Redesigning a minibinder against the response regulator MtrA

The surface this binder covers is a stretch of helix, a neighboring strand and the loops around them, with a mix of hydrophobic and polar groups on display. It belongs to the DNA-binding response regulator MtrA from an Anaerolineae bacterium, and the sequence used may be just one domain of that protein. Every structure and binding outcome here comes from computation, with no experimental measurement behind it.

Target sequence: MSNLTKVLLVDDDPSTRHLFEAVLEYHNIQLMIAGSESEAVECLKETSPDIIVLDIVLPGKDGYKVLKTLRATPQCQCPVIATTAYYTLDSLPEFVQRGFDGYLLKPIHPENLVQYLEGVVGG

Starting binder, a helical miniprotein of 65 residues: SSKRSKFKRLLKQYIDENPDVKPSKIVREARKLDPEDYEMFKSILIELFAEDPEKYFEFIEALMQ

Predicted complex (target, then binder):
Amino acid sequence: MSNLTKVLLVDDDPSTRHLFEAVLEYHNIQLMIAGSESEAVECLKETSPDIIVLDIVLPGKDGYKVLKTLRATPQCQCPVIATTAYYTLDSLPEFVQRGFDGYLLKPIHPENLVQYLEGVVGG
Amino acid sequence: SSKRSKFKRLLKQYIDENPDVKPSKIVREARKLDPEDYEMFKSILIELFAEDPEKYFEFIEALMQ
Repeated sequence: MSNLTKVLLVDDDPSTRHLFEAVLEYHNIQLMIAGSESEAVECLKETSPDIIVLDIVLPGKDGYKVLKTLRATPQCQCPVIATTAYYTLDSLPEFVQRGFDGYLLKPIHPENLVQYLEGVVGG
Repeated sequence: SSKRSKFKRLLKQYIDENPDVKPSKIVREARKLDPEDYEMFKSILIELFAEDPEKYFEFIEALMQ
């Protein structure tokens, strides 16, 4: 049985949402979905997820600012994973500085998604 | 978690996801980072080598160049 029971996805892309819905349901993992910073903050008022998956390329929003807002919430002390189209070695210091615990390159592949998230939650 | 532990996790992930990228190329690109980040990169590689010498020995060789 995995240590991962609850995921908050902050992403407005329908394909990403459908992927997470299908994969997490198959694994009996609770999924909360927010399409915006304000929706994500509202979710965090109701519950504390084990991990947050945050799209840093949200339309009209700076994903790094969204992370800062989420971290200011007392209920958000869990790992935060960025989803991004691009990742290079020089992205690494910026992700560390911003407080990310991992990344997923789009398009996200379903095969290893839960295993990856479990690895981040487990340390 | 600390900045060092996040750096270590992200570096391990990057290496694992890019098995076709030569260690010498990764080290060369890391030398372009700010000095503080490059020092942390080197420190973490030495730690990873101590944990898994076979996997990381080529990275240490590249650091010596």

The binder's first helix lies across the target from V96 to Y87, while L33 and D37, further along the binder, meet target P93. Each candidate is made from the best design so far and compared with it.

Problem: Is S1→F/L10→I predicted to harm binding to the target?

Solution: Yes, it is predicted to be harmful, and the starting design stays. Binder S1, at the tip of the chain, only grazes target D101, whereas L10 in the first helix rests against target L92, F95, G102 and Y103. The candidate has no reliable modelled pose. Isoleucine branches close to the backbone and may fit this spot poorly, but the two mutations cannot be judged separately.

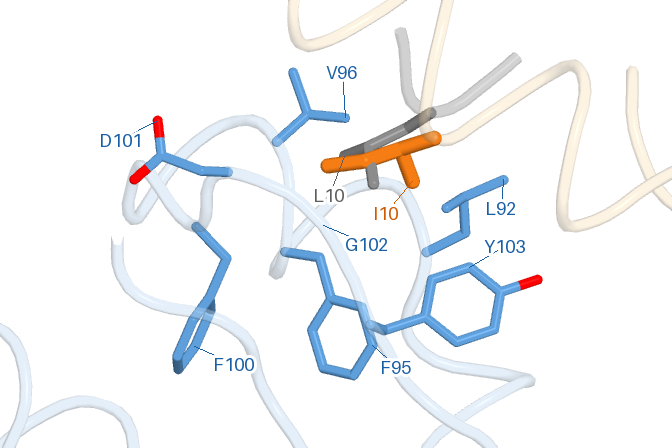
L10→I near target L92, F95 and Y103, with the old side chain gray, the new one orange and target residues blue. Dashes in these pictures mark polar contacts in a single prediction; some don't hold up in repeat predictions, and the text doesn't count them.

Problem: Does L10→M enhance predicted binding?

Solution: Yes, greatly, and it becomes the best design so far. Methionine keeps leucine's partners and also reaches target V96 and D101. Its longer, unbranched side chain probably follows this largely hydrophobic patch more closely. Nearby, binder Y14 trades target T88 for L92 and gains a backbone hydrogen bond to target Y103, while binder K6 no longer sits close to the like charge of target R71.

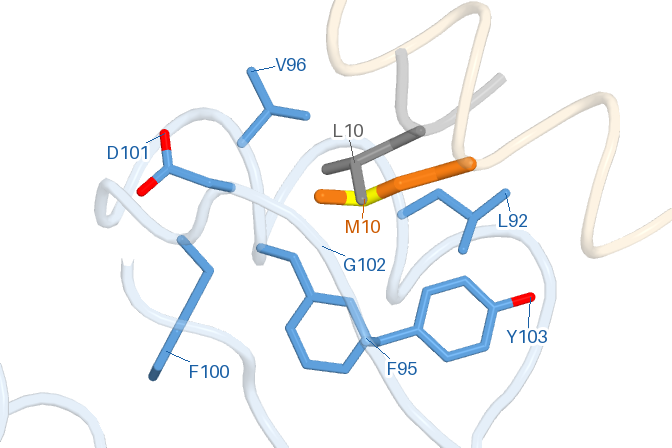
L10→M among target L92, F95, V96, D101, G102 and Y103.

Problem: Would K6→I/K25→E be expected to bind better or worse than the best design so far?

Solution: Better, in the prediction, and both mutations are carried forward. In the first helix, I6 keeps the contacts with target V96 and D101 but gives up lysine's salt bridge to D101. A hydrophobic side chain may suit the neighboring valine, and exposed salt bridges are often worth little. Position 25, in the second helix, has no lasting target contact either way, though its charge reversal could still contribute.

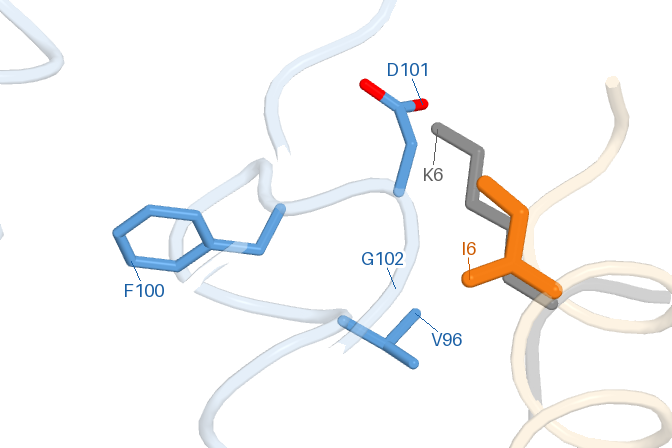
K6→I beside target V96 and D101.

Problem: What is the predicted binding outcome of M10→L/D52→N?

Solution: A large reduction, so neither mutation is kept. Back at position 10, leucine holds target L92, G102 and Y103 but loses F95 and V96. Binder E17 and N18 also lose their hydrogen bonds to target Y87, and a few new contacts elsewhere do not compensate. Loop position 52 stays clear of the target, which makes the loss of methionine the likelier cause.

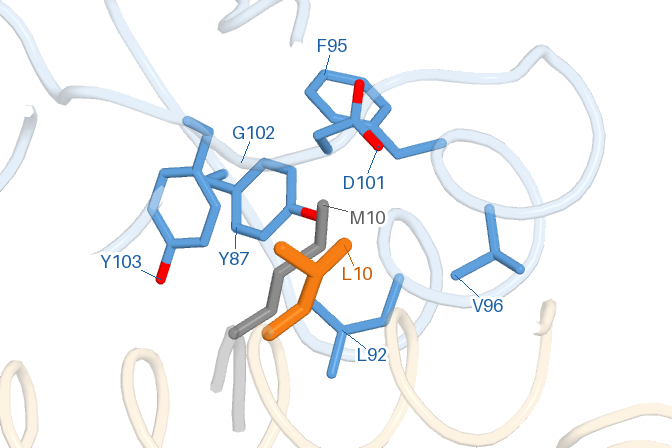
M10→L with target Y87, L92, F95, V96 and Y103.

Problem: Is A30→G likely to make the binder stickier?

Solution: No, predicted binding is about the same, and alanine stays. This second-helix position only brushes target L89, with or without its methyl group. Binder F41 picks up a contact with L89, but to no apparent benefit.

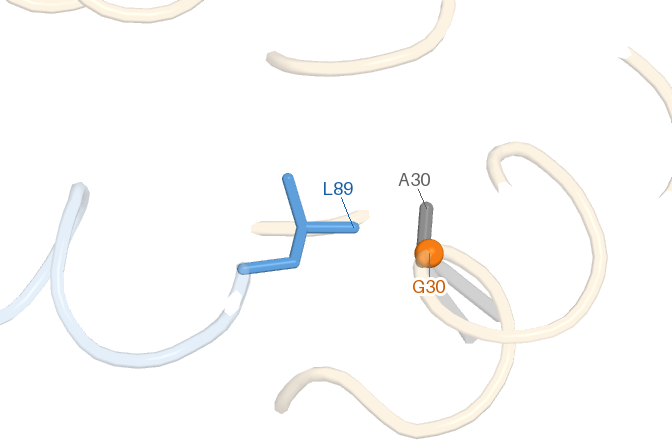
A30→G next to target L89.

Problem: Is R9→L deleterious to binding in the model?

Solution: Yes, strongly, and it is dropped. From the first helix, binder R9 donates hydrogen bonds to the backbone of target D101 and G123. Leucine is shorter and has no side-chain donor, and the candidate has no dependable pose. The arginine probably helps fix the helix in place.

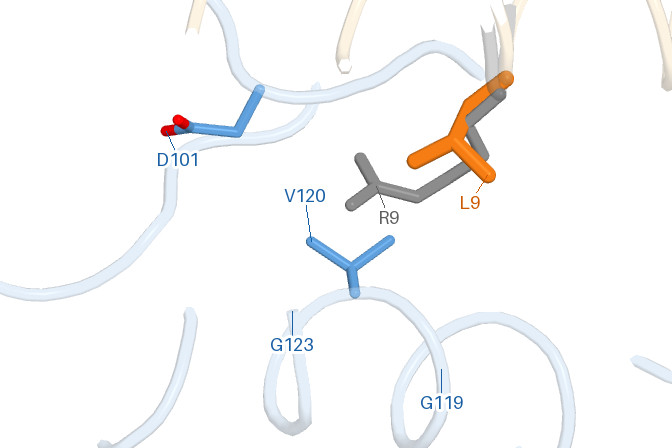
R9→L, laid onto the earlier design's pose, near target D101, V120 and G123.

Problem: Does R9→H/Q13→L strengthen computed binding?

Solution: No, it weakens it sharply, and both are discarded. Histidine lacks the reach of R9. One helical turn along, binder Q13 lies against target Y103 and Y116, hydrogen bonding to the backbone of the former and to the latter as well, which a leucine side chain cannot do. No trustworthy pose emerges, and either mutation could be responsible.

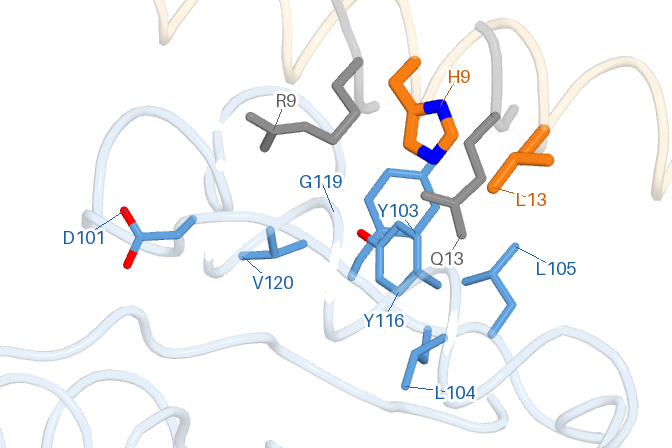
R9→H/Q13→L near target D101, Y103, Y116 and V120.

Problem: Is D37→W predicted to bind better or worse than the best design so far?

Solution: Better, and it is carried forward. Aspartate in the third helix touches only target P93, while tryptophan spreads over P93, V96 and Q97. Binder L33 also gains contact with P93. A broad aromatic ring plausibly covers this exposed side of the target helix better than a small charged group can.

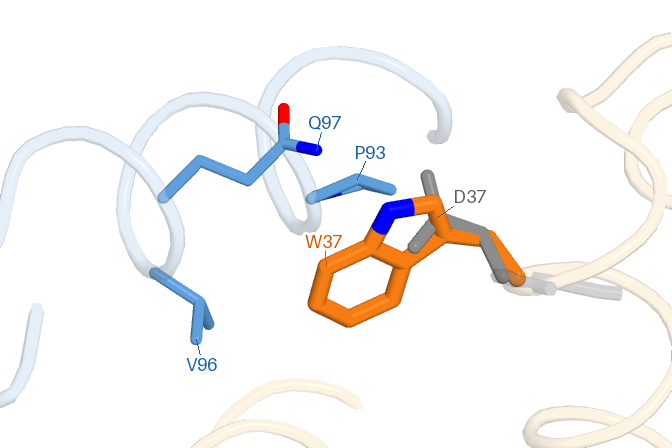
D37→W against target P93, V96 and Q97.

Problem: What does Q13→E/E29→I do to predicted binding?

Solution: It lowers it greatly, and neither is kept. E13 still touches target Y103 but loses glutamine's hydrogen bonds and its contact with Y116. Binder E17 also loses its bonds to target Y87 and Y103. In the second helix, I29 makes firmer contact with target L89 than glutamate does, so the damage more likely comes from position 13.

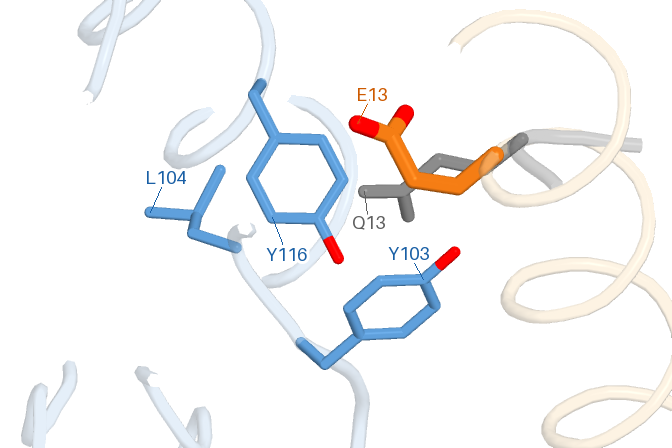
Q13→E near target Y103, L104 and Y116.

Problem: Should E17→I/N18→L make the binder stickier?

Solution: No, it is predicted to be much less sticky and is set aside. At the end of the first helix, binder E17 hydrogen bonds to target Y87 and Y103, and N18 in the following loop also bonds to Y87. I17 touches target L105 instead, and L18 finds no regular partner. These tyrosines seem to favor polar partners, though the pair does not show which loss matters more.

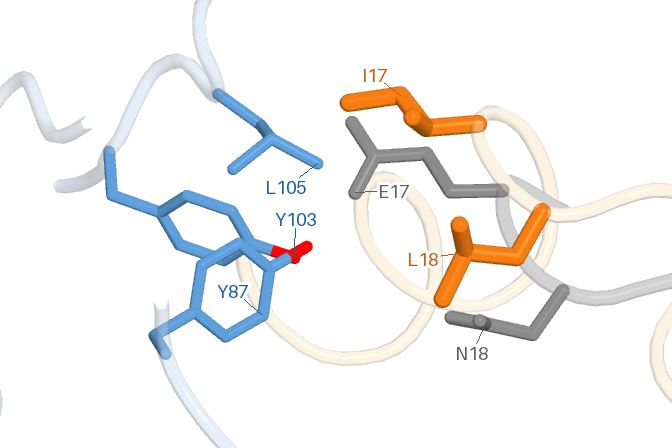
E17→I/N18→L near target Y87, Y103 and L105.

Problem: Is F7→W expected to hurt binding?

Solution: Yes, predicted binding is worse, and phenylalanine stays. Both rings sit in the first helix against target L92 and P93, so the contacts do not explain the drop. Tryptophan's extra bulk may simply be awkward here.

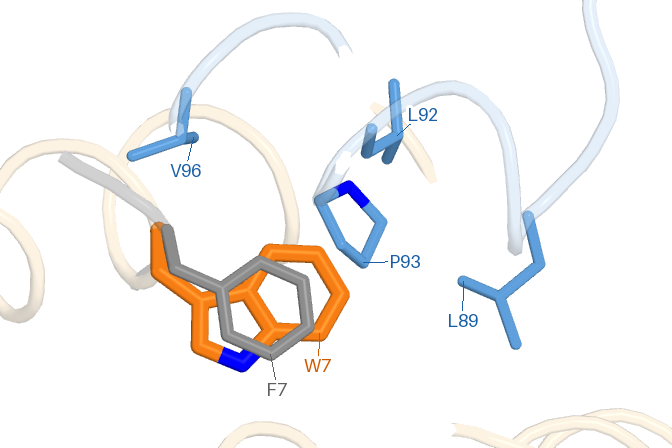
F7→W beside target L89, L92, P93 and V96.

Problem: Does K3→R/Y14→F improve modelled binding?

Solution: No, it is essentially unaltered, and the pair is not adopted. Near the start of the first helix, R3 adds target Q97 to lysine's contact with V96. F14 keeps the contacts with target Y87, L89 and L92, along with the backbone hydrogen bond to Y103. The ring at position 14 appears to matter more than its hydroxyl, unless the two mutations offset each other.

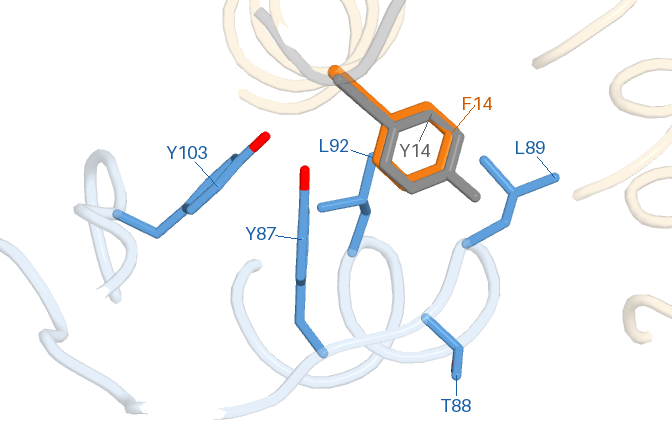
Y14→F among target Y87, L89, L92 and Y103.

Problem: Would Q13→F/E17→G bind better or worse in the prediction?

Solution: Worse, so the best design so far stands. F13 lies against target Y103, L104 and Y116 but makes none of glutamine's hydrogen bonds. G17, having no side chain, loses hold of target Y87 and Y103 and may also loosen the helix. The added hydrophobic contact apparently cannot make up for these combined losses.

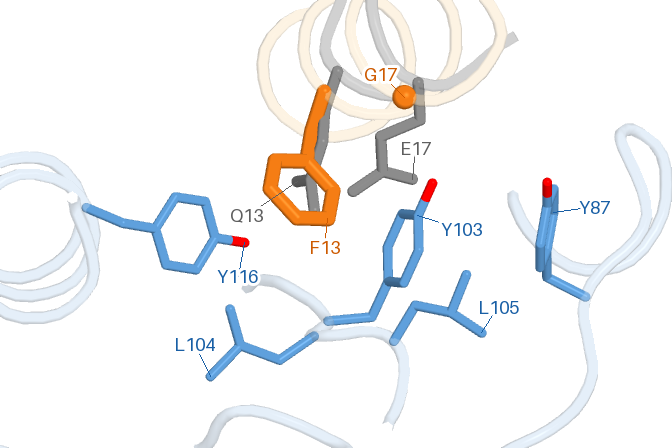
Q13→F/E17→G near target Y87, Y103, L104 and Y116.

Problem: What binding outcome is computed for F7→K/E17→D?

Solution: A steep decline, and both are dropped. K7 leaves target L92 and P93 for V96, removing a ring from a hydrophobic surface. The shorter D17 still bonds to target Y103 but no longer to Y87, and binder N18 loses its bond to Y87 too. Keeping the charge at position 17 may not be enough, although lysine could account for much of the decline.

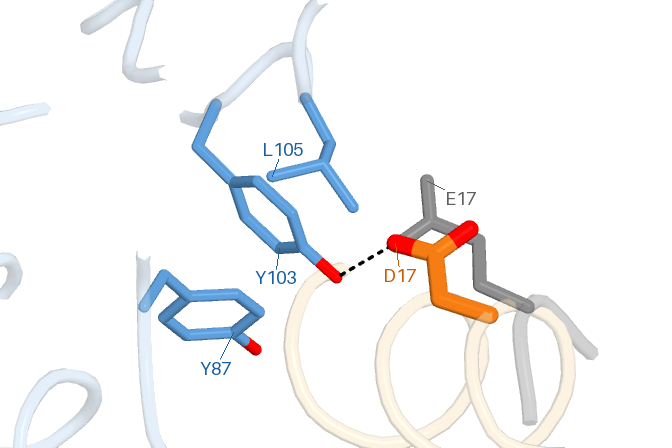
E17→D near target Y87, Y103 and L105.

Problem: Is F7→Y/Q13→M likely to give a stickier binder?

Solution: No, it is predicted to be far less sticky and is not kept. Y7 retains target L92 and P93 and adds V96, but brings a polar hydroxyl to a hydrophobic area. M13 stays against target Y103 and Y116 without hydrogen bonding to either. Both mutations are plausible contributors.

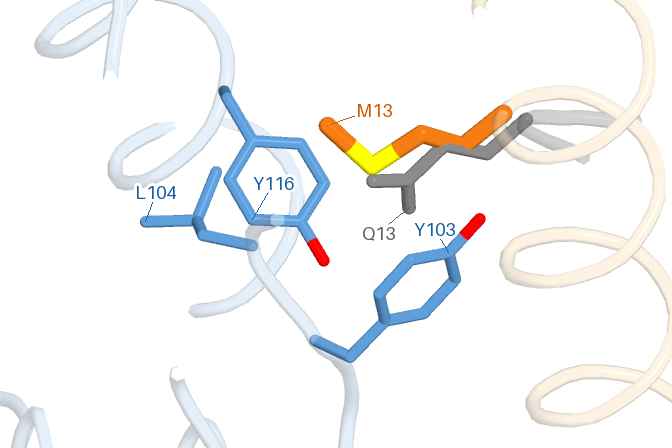
Q13→M beside target Y103, L104 and Y116.

Problem: Is E17→V detrimental to predicted binding?

Solution: Yes, severely, and glutamate stays. Valine only skims target Y87 and Y103 and cannot hydrogen bond to them. This single mutation shows that position 17 matters in its own right. Together with the isoleucine, glycine and aspartate candidates, it suggests a need for a hydrogen-bond acceptor long enough to reach both tyrosines.

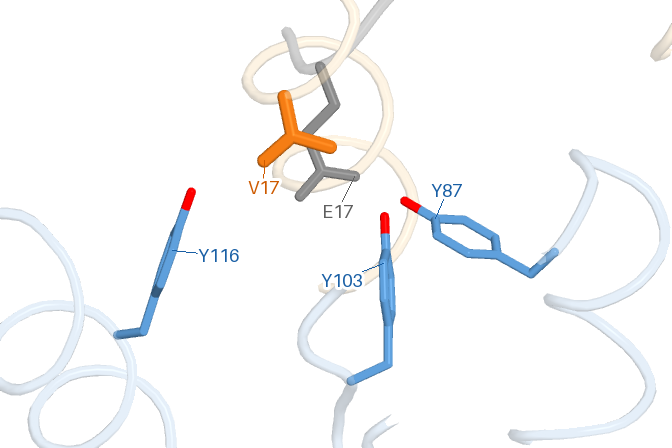
E17→V near target Y87, Y103 and Y116.

Problem: Does Q13→E on its own enhance binding in the model?

Solution: No, it reduces it greatly and is discarded, so the earlier drop does not require E29→I. Glutamate has nearly the shape of glutamine but lacks the amide that can donate a hydrogen bond. The bonds to target Y116 and the Y103 backbone disappear, as do those from binder E17 to Y87 and Y103. A new negative charge one turn from E17 may disturb that neighbor.

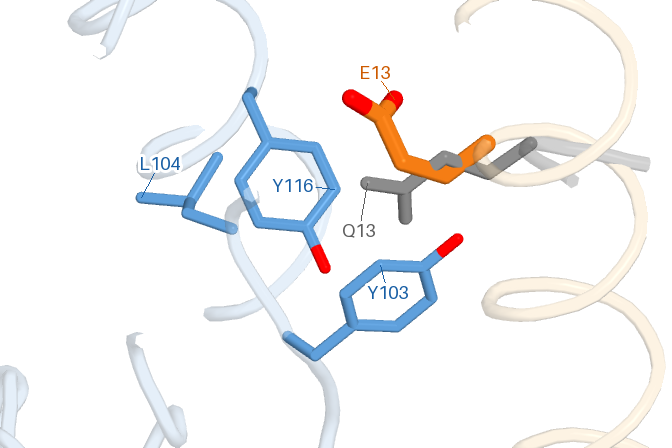
Q13→E with target Y103, L104 and Y116.

Problem: Would Q13→M alone be predicted to bind better or worse?

Solution: Worse, and glutamine stays. Methionine preserves the contacts with target Y103 and Y116 but not the hydrogen bonds, which points to those bonds as the valuable part. The drop is smaller than with glutamate, perhaps because no charge is introduced. It is also smaller than with F7→Y/Q13→M, suggesting that Y7 carries a cost of its own there.

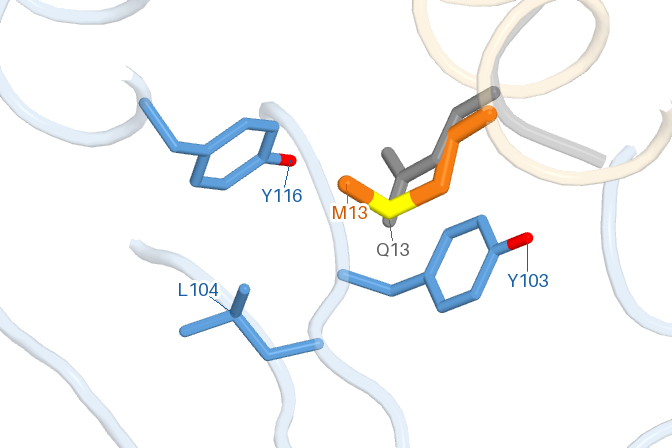
Q13→M against target Y103, L104 and Y116.

Problem: What is the expected effect of M10→L/W37→Y on binding?

Solution: A reduction, and neither is kept. Y37 touches the same target residues as tryptophan, P93, V96 and Q97, with a smaller ring. L10 retains target L92, F95, G102 and Y103 but loses V96. This fits the earlier preference for methionine, though the tyrosine may share the blame.

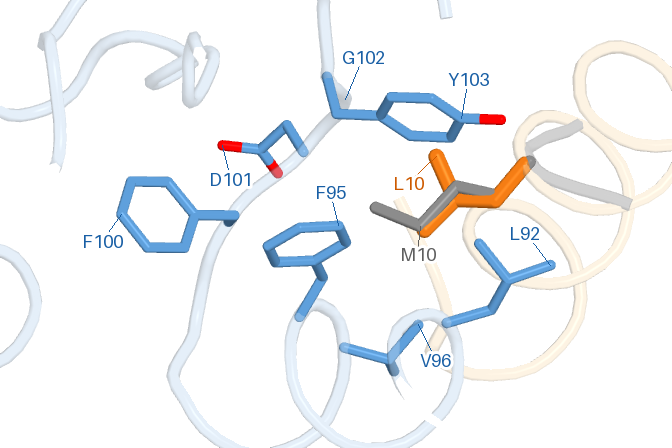
M10→L among target L92, F95, V96, G102 and Y103.

The best design overall carries K6→I/L10→M/K25→E/D37→W. It is predicted to bind far better than the starting design, and its interface is modelled with confidence.

Final sequence: SSKRSIFKRMLKQYIDENPDVKPSEIVREARKLDPEWYEMFKSILIELFAEDPEKYFEFIEALMQ

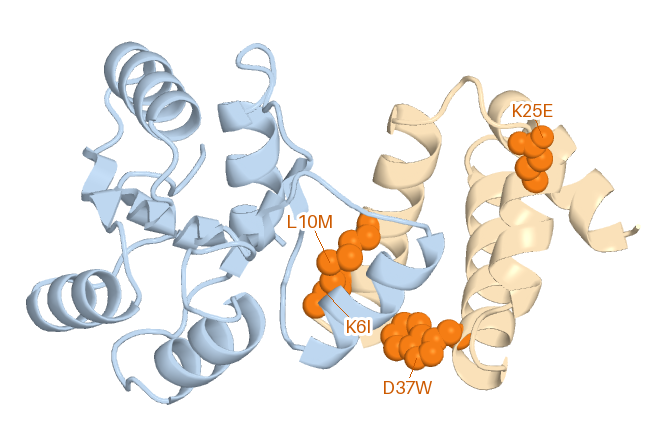
The whole final complex, with the target pale blue, the binder pale orange and the side chains that differ from the start as orange spheres.

The predictions favor a binder that covers this target's hydrophobic surface and satisfies the polar groups along its edge. Methionine at binder position 10 suits the patch formed by target L92, F95, V96 and Y103, and tryptophan at 37 covers target P93, V96 and Q97. Phenylalanine is preferred at 7, beside target L92 and P93, and either tyrosine or phenylalanine appears to serve at 14. Isoleucine at 6 fits beside target V96, though its benefit is seen only together with E25.

Along the polar edge, the predictions favor arginine at binder position 9 for the backbone of target D101, glutamine at 13 for target Y103 and Y116, and glutamate at 17 for target Y87 and Y103, with N18 also bonding to Y87. They argue against a bulkier or more polar residue at 7, a return to leucine at 10, a negative charge at 13, and above all against trading the hydrogen bonds at 9, 13 and 17 for hydrophobic contact.